Designing a nanobody against the C2 domain of rat synaptotagmin-like protein 5

Target sequence: VTGEILLHISYCYKTGGLYIFVKNCRNLAIGDEKKQRTDAYVKSYLLPDKTRNNKRKTKIRTGTNPEFNETLKYTISHTQLETRTLQLSVWHYDRFGRNSFLGEVEIAFDSWNFENPCDEWF

Starting nanobody, numbered sequentially rather than by an antibody scheme: QVQLQESGGGLVQAGGSLRLSCAASGNTISDEVMGWYRQAPGKEREFVAAIFFRDSTSYADSVKGRFTISRDNAKNTVYLQMNSLKPEDTAVYYCASLVNDYWGQGTQVTVSS

Co-folded model of the target and the binder:
Amino acid sequence: VTGEILLHISYCYKTGGLYIFVKNCRNLAIGDEKKQRTDAYVKSYLLPDKTRNNKRKTKIRTGTNPEFNETLKYTISHTQLETRTLQLSVWHYDRFGRNSFLGEVEIAFDSWNFENPCDEWF
Amino acid sequence: QVQLQESGGGLVQAGGSLRLSCAASGNTISDEVMGWYRQAPGKEREFVAAIFFRDSTSYADSVKGRFTISRDNAKNTVYLQMNSLKPEDTAVYYCASLVNDYWGQGTQVTVSS
Repeated sequence: VTGEILLHISYCYKTGGLYIFVKNCRNLAIGDEKKQRTDAYVKSYLLPDKTRNNKRKTKIRTGTNPEFNETLKYTISHTQLETRTLQLSVWHYDRFGRNSFLGEVEIAFDSWNFENPCDEWF
Repeated sequence: QVQLQESGGGLVQAGGSLRLSCAASGNTISDEVMGWYRQAPGKEREFVAAIFFRDSTSYADSVKGRFTISRDNAKNTVYLQMNSLKPEDTAVYYCASLVNDYWGQGTQVTVSS
């Protein structure tokens, strides 16, 4: 699997809000080989918690360089956040079959610097 | 009952500048992720810029280097400084809270060639 994802990650200490702004992906693999197209979405978990309550998803966007511009939100104390790892996985949606995995990133927050967030490729 | 009110739109010649303002009432913008979207006739609403906590920002590629988002927490106001305007920047510009899904009524910006 190949590709990159552009994120802006910010945290509000006052409210405990963790905001993951998912801008876009680039150079994703083809999800449907016959139609030569990809219908991508991004799924997130704040590991180790993989329950449904900890799952977030973007809308589906077509292309191998899709633009999402969506914010995924978690509420979590800073102390708990330092023990967690953000897992973002990118999938090709298939209405009639199983969705195809396109790639993933994991971002550990144990020493993450929230002071100067910016758009970053992963 | 958060209300967002945009102002500062108008007609400007290509290459010109405008500054949009978005005054918020009923909530404090310092605790929110605020942004600007725009919608041209016959097109979907598109992302323009966002300002996050600690005043970090993100911009659509089409406006980077020309537009600057900022805010004044004392006035509870978000700004969009638009420089080097192009005819393709013509749209209704909306102020929004990106997480809580609050939208203003919009302000028209028209850039003539």

All structures and binding outcomes here are predicted by computation, not measured in a laboratory.

1. Should I expect the binder replacements S56->V and V99->L together to boost binding? Prediction: No, expect a large decline. In the starting binder, S56 in CDR2 hydrogen-bonds to target H8 and rests against P117, while V99 in CDR3 meets target Y19, T71 and K73. The mutant cannot be placed reliably on the target. Valine lacks serine's hydroxyl and leucine needs more room than valine, so either replacement could be responsible.

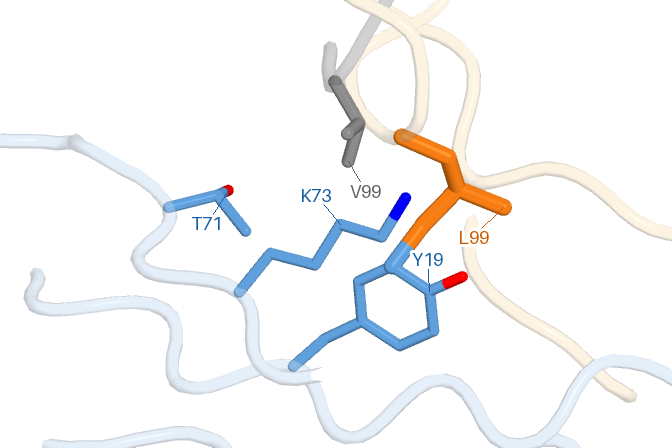
V99->L beside target Y19, T71 and K73, with the old side chain gray, the new one orange and target residues blue. These views use one predicted model apiece and draw its polar contacts as dashes; the text goes by what most predictions agree on, which may be fewer bonds.

2. Is the mutant with D31->N and F53->P predicted to improve on the current lead, still the starting nanobody? Prediction: Yes, a large improvement. In CDR1, binder position 31 trades its salt bridge with target K14 for contact with C12 and T15 and a backbone hydrogen bond to Y19. In CDR2, proline keeps phenylalanine's contacts with target C12 and Y19. Binder R54 gains hydrogen bonds to the target backbone at Y11 and F114, as does binder Y37 at target N69. Proline may hold the loop in a helpful shape, but its share of the gain is unknown. Both replacements carry forward.

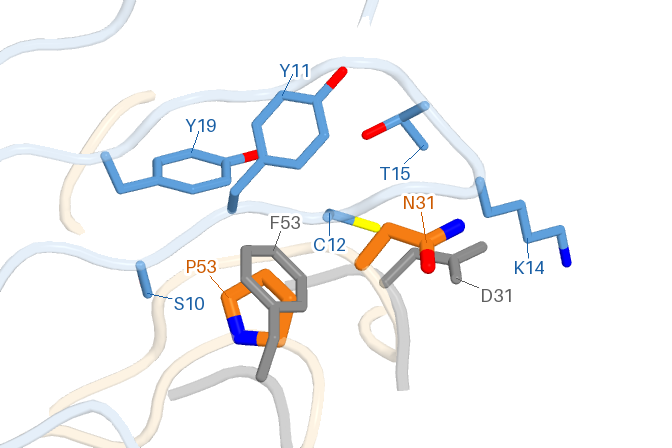
F53->P and D31->N near target C12, K14, T15 and Y19.

3. How would you characterise the binding outcome of V99->Q? Prediction: Impaired binding. Glutamine still lies against target Y19 and T71 but loses valine's contact with K73. A compact, nonpolar side chain probably fits these strands better than a long, polar one.

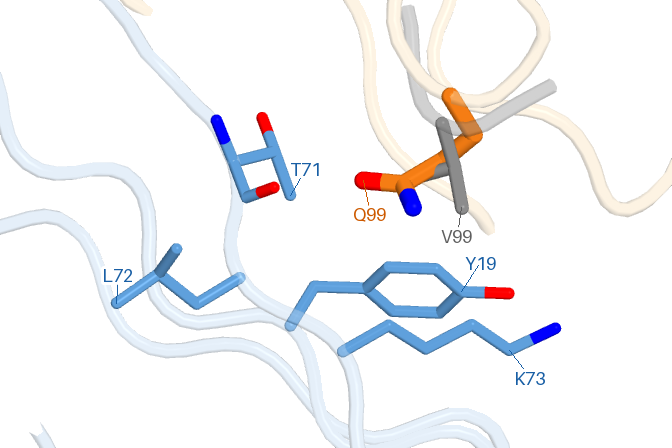
V99->Q near target Y19, T71, L72 and K73.

4. Is complex formation favoured or disfavoured by F52->V? Prediction: Strongly disfavoured. In the current lead, this CDR2 phenylalanine lies against target H8 and F21. With valine, no dependable binding arrangement emerges, perhaps because the short side chain cannot reach across those target rings.

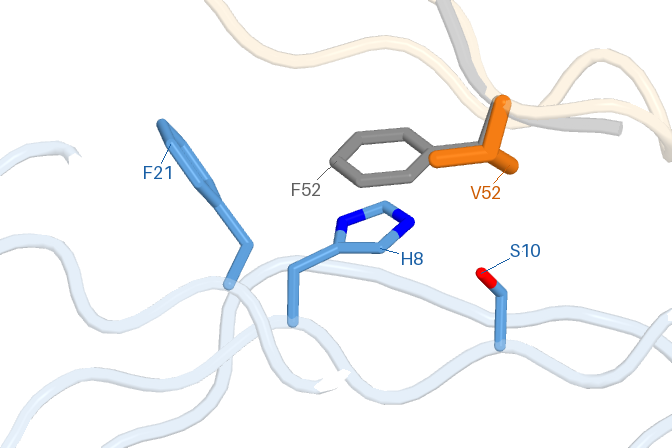
F52->V overlaid on the current lead's pose, with target H8, S10 and F21.

5. By your best estimate, does F52->Y strengthen, weaken or preserve binding? Prediction: It weakens binding greatly, by this estimate. Tyrosine retains the ring that meets target H8 and F21, yet the mutant's position on the target becomes uncertain. The added hydroxyl may be hard to accommodate in this particular binder, though there are no reliable new contacts to confirm that.

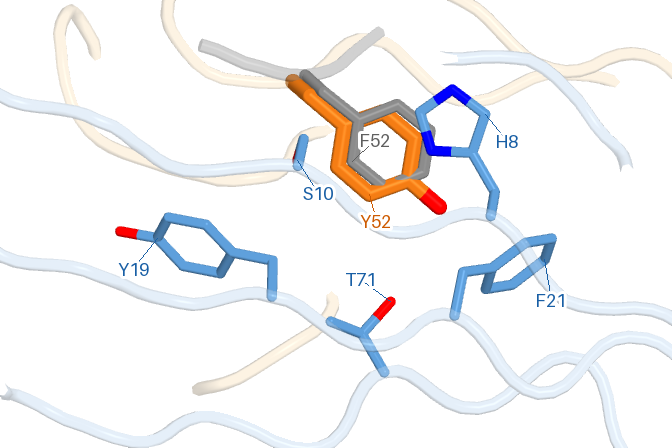
F52->Y near target H8, S10, Y19, F21 and T71.

6. Does S56->D give this binder better affinity than the current lead has? Prediction: Yes, better affinity is expected. Aspartate keeps serine's hydrogen bond to target H8 and its contact with P117, and adds a hydrogen bond to S10. Binder F52 now also meets target S10 and Y19, and binder R54 meets target C12. The branched carboxylate seems well suited to bridging neighbouring polar side chains on this strand. D56 carries forward.

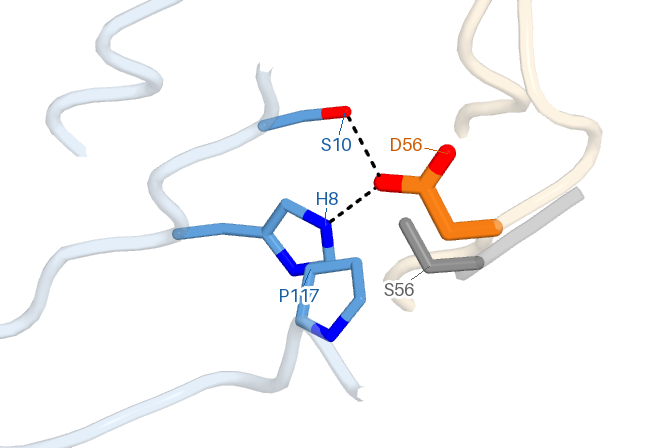
S56->D beside target H8, S10 and P117.

7. Should I expect A50->D with F52->H to boost binding? Prediction: No, expect a steep decline. In the current lead, A50 in CDR2 only grazes target F21, while F52 spans target H8, S10, Y19 and F21. The mutant yields no trustworthy complex. Placing a charge and a smaller, more polar ring beside this aromatic patch is plausibly costly, but the two effects cannot be separated.

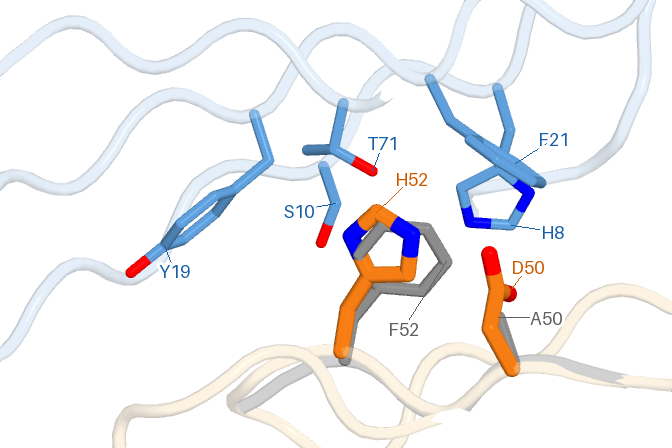
F52->H and A50->D overlaid on the current lead's pose, with target H8, S10, Y19, F21 and T71.

8. Is the mutant with N31->D and R54->F predicted to improve on the current lead? Prediction: No, a step backward. Binder position 31 keeps its contact with target T15 and its backbone hydrogen bond to Y19. In CDR2, arginine hydrogen-bonds to the target backbone at Y11 and lies along C12 and Y13, whereas phenylalanine meets target P117 instead. The contacts suggest position 54 as the cause, although this mutant does not isolate it.

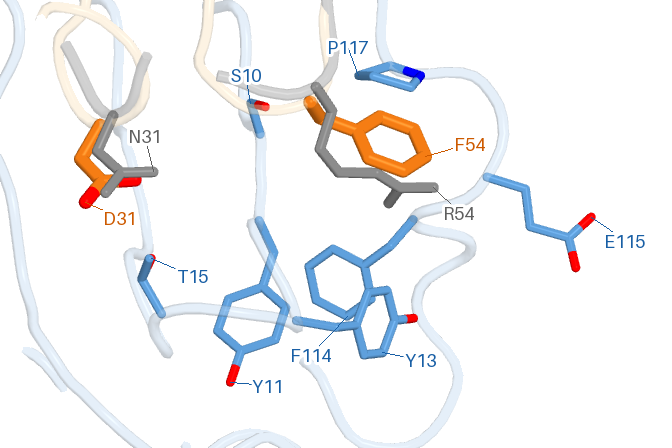
R54->F and N31->D near target Y11, Y13, T15, F114, E115 and P117.

9. What is the binding outcome of N31->D with V33->A? Prediction: Improved binding. Binder D31 regains the salt bridge with target K14 while keeping its hold on T15 and Y19. Also in CDR1, alanine touches target Y19 just as valine does, although binder L98 loses contact with target F21. The charge pairing, the reduced bulk or both may help. Both replacements join the current lead.

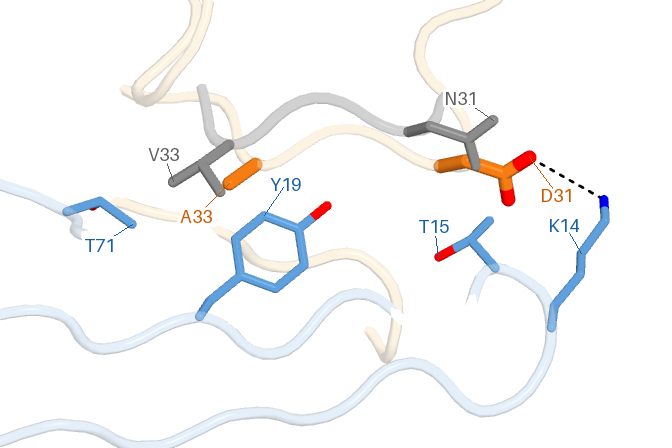
N31->D and V33->A near target K14, T15, Y19 and T71.

10. Is complex formation favoured or disfavoured by F52->Y with D56->S? Prediction: Disfavoured. Tyrosine adds a hydrogen bond to target T71 but loses phenylalanine's contact with S10. Serine keeps target H8 and P117 but gives up aspartate's hydrogen bond to S10. Elsewhere, target K23 trades a hydrogen bond with binder S58 for a salt bridge with binder D61, which also approaches the like-charged target E67. Losing hold of target S10 may contribute to the decline.

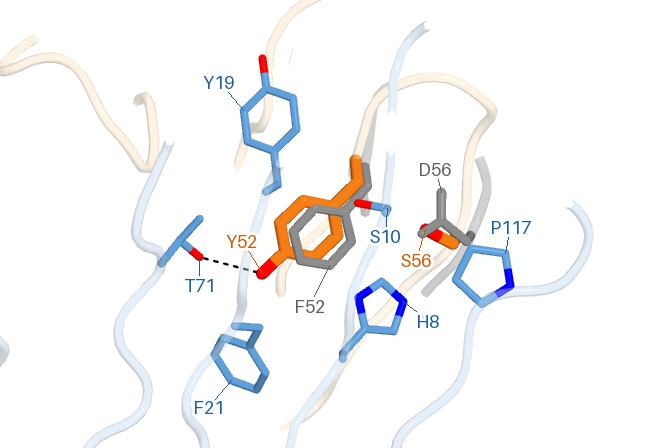
F52->Y and D56->S near target H8, S10, Y19, F21, T71 and P117.

11. By your best estimate, does F52->Y alone strengthen, weaken or preserve the current lead's binding? Prediction: It roughly preserves binding, by this estimate. Tyrosine keeps the contacts with target H8, S10, Y19 and F21 and hydrogen-bonds to T71, for no clear gain, so F52 stays. This points to D56->S as the liability in mutant 10. It also contrasts with mutant 5, which lacks binder D31, A33 and D56: the effect of a replacement can depend on its surroundings.

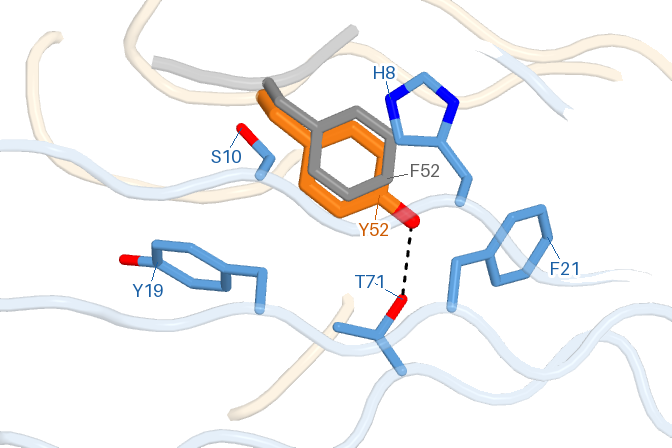
F52->Y among target H8, S10, Y19, F21 and T71.

12. Does F52->Y with R54->A give better affinity than the current lead has? Prediction: No, about equal affinity is expected. Tyrosine again hydrogen-bonds to target T71. In the current lead, binder R54 hydrogen-bonds to the target backbone at F114 and forms a salt bridge with E115, whereas alanine merely brushes target S10 and Y11. Binder D31 loses its salt bridge with target K14, while binder K64 gains one with target D119, which may compensate. Arginine appears dispensable here, but neither replacement is kept.

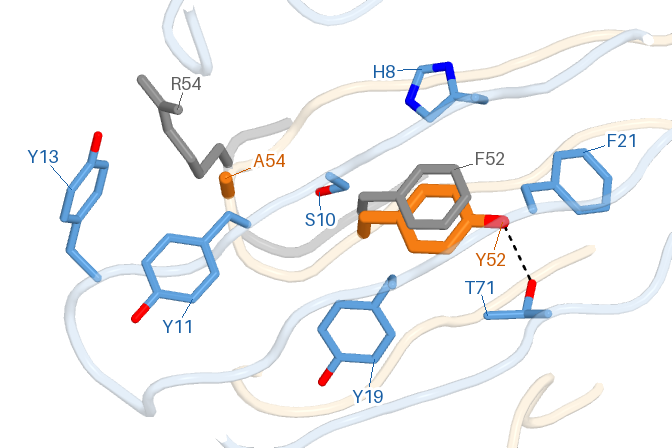
F52->Y and R54->A near target H8, S10, Y11, Y19, F21 and T71.

13. Should I expect T57->K to boost binding? Prediction: No, expect little change. At this CDR2 position, threonine and lysine alike make only glancing contact with target H8 and D119. The added positive charge forms no salt bridge with the nearby aspartate, and the binder keeps T57.

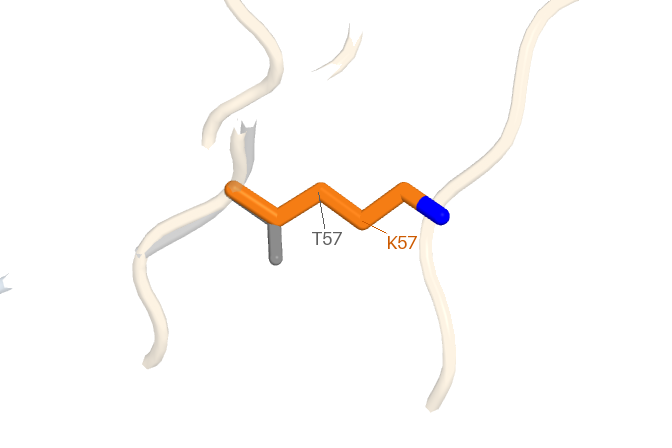
T57->K, with no target residue close enough to be drawn.

14. Is the N100->D mutant predicted to improve on the current lead? Prediction: No, it is roughly equal. Neither side chain at this CDR3 position makes lasting contact with the target, which probably explains why the new charge matters so little. The binder keeps N100.

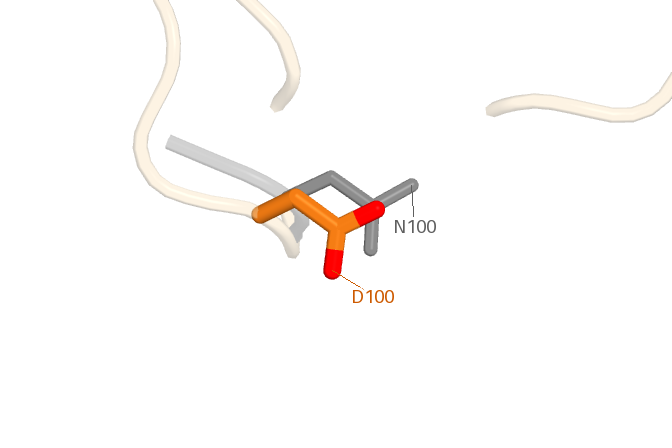
N100->D, with no target residue near enough to appear.

15. How would you characterise the binding outcome of P53->F with D56->N? Prediction: Impaired binding. Phenylalanine touches target S10 and Y11 as well as proline's partners, C12 and Y19. Asparagine gives up the hydrogen bonds to target H8 and S10 and bonds to the backbone of P117 instead. Target Y19 loses its hydrogen bond with binder D31 and its contact with binder F52, and binder R54 lets go of target F114. A new backbone hydrogen bond from binder L98 to target T71 apparently does not make up for this. Either replacement could drive the rearrangement.

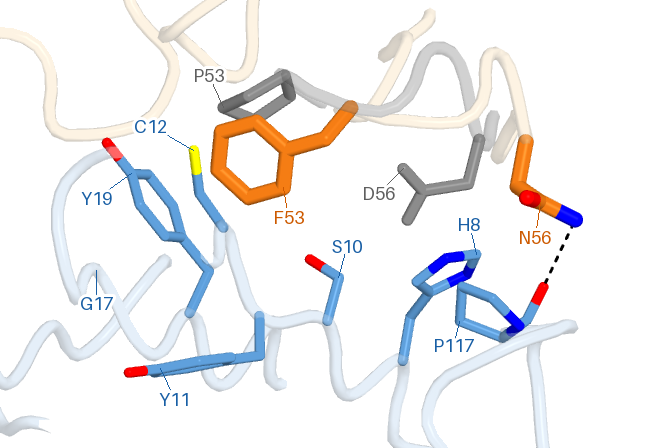
P53->F and D56->N near target H8, S10, Y11, C12, Y19 and P117.

16. Is complex formation favoured or disfavoured by R54->Y? Prediction: Disfavoured. Tyrosine exchanges arginine's links to target F114 and E115 for contact with C12 and Y13, including a hydrogen bond to the Y13 backbone. Binder F52 and D56 both lose hold of target S10. Since alanine is tolerated in mutant 12, the likelier problem is a bulky ring disturbing its neighbours, which would also fit mutant 8.

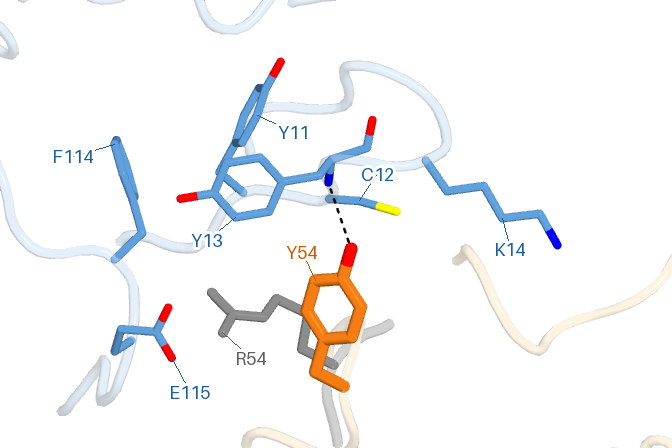
R54->Y near target Y11, C12, Y13, K14, F114 and E115.

The best design overall is mutant 9, which is predicted to bind far better than the starting nanobody. It carries V33->A, F53->P and S56->D, with position 31 back at its original aspartate.

Final sequence: QVQLQESGGGLVQAGGSLRLSCAASGNTISDEAMGWYRQAPGKEREFVAAIFPRDDTSYADSVKGRFTISRDNAKNTVYLQMNSLKPEDTAVYYCASLVNDYWGQGTQVTVSS

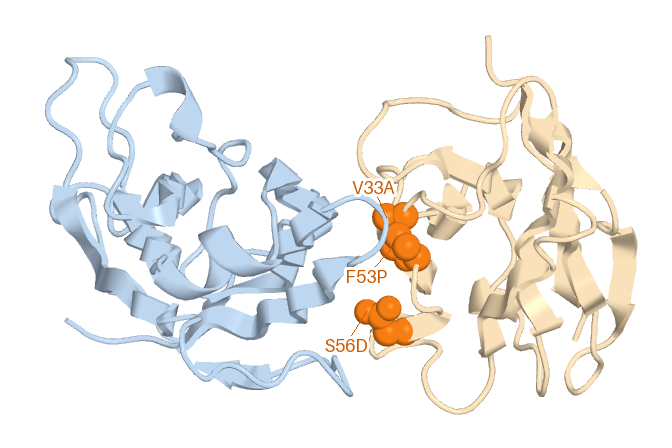
The whole final complex, with the target pale blue, the binder pale orange and side chains that differ from the start as orange spheres.

Against this target, the predictions favour an interface built around CDR2. Binder position 52 suits phenylalanine, spanning target H8, S10, Y19 and F21, with tyrosine tolerated only in some backgrounds. Position 56 suits aspartate, bonding to target H8 and S10, and this is the only gain traced to a single replacement. Proline at 53 and alanine at 33, both against target Y19, and aspartate at 31, beside target K14, belong to favoured pairs of replacements. Valine at 99 suits target Y19, T71 and K73. Binder F47, S58 and Y59 complete the modelled interface around target F21 and K23, but remain untested.

The predictions argue against valine at binder position 52, histidine there combined with aspartate at 50, aromatic rings at 54, glutamine at 99, and giving up the carboxylate at 56. New charges at the peripheral positions 57 and 100 bring no expected benefit.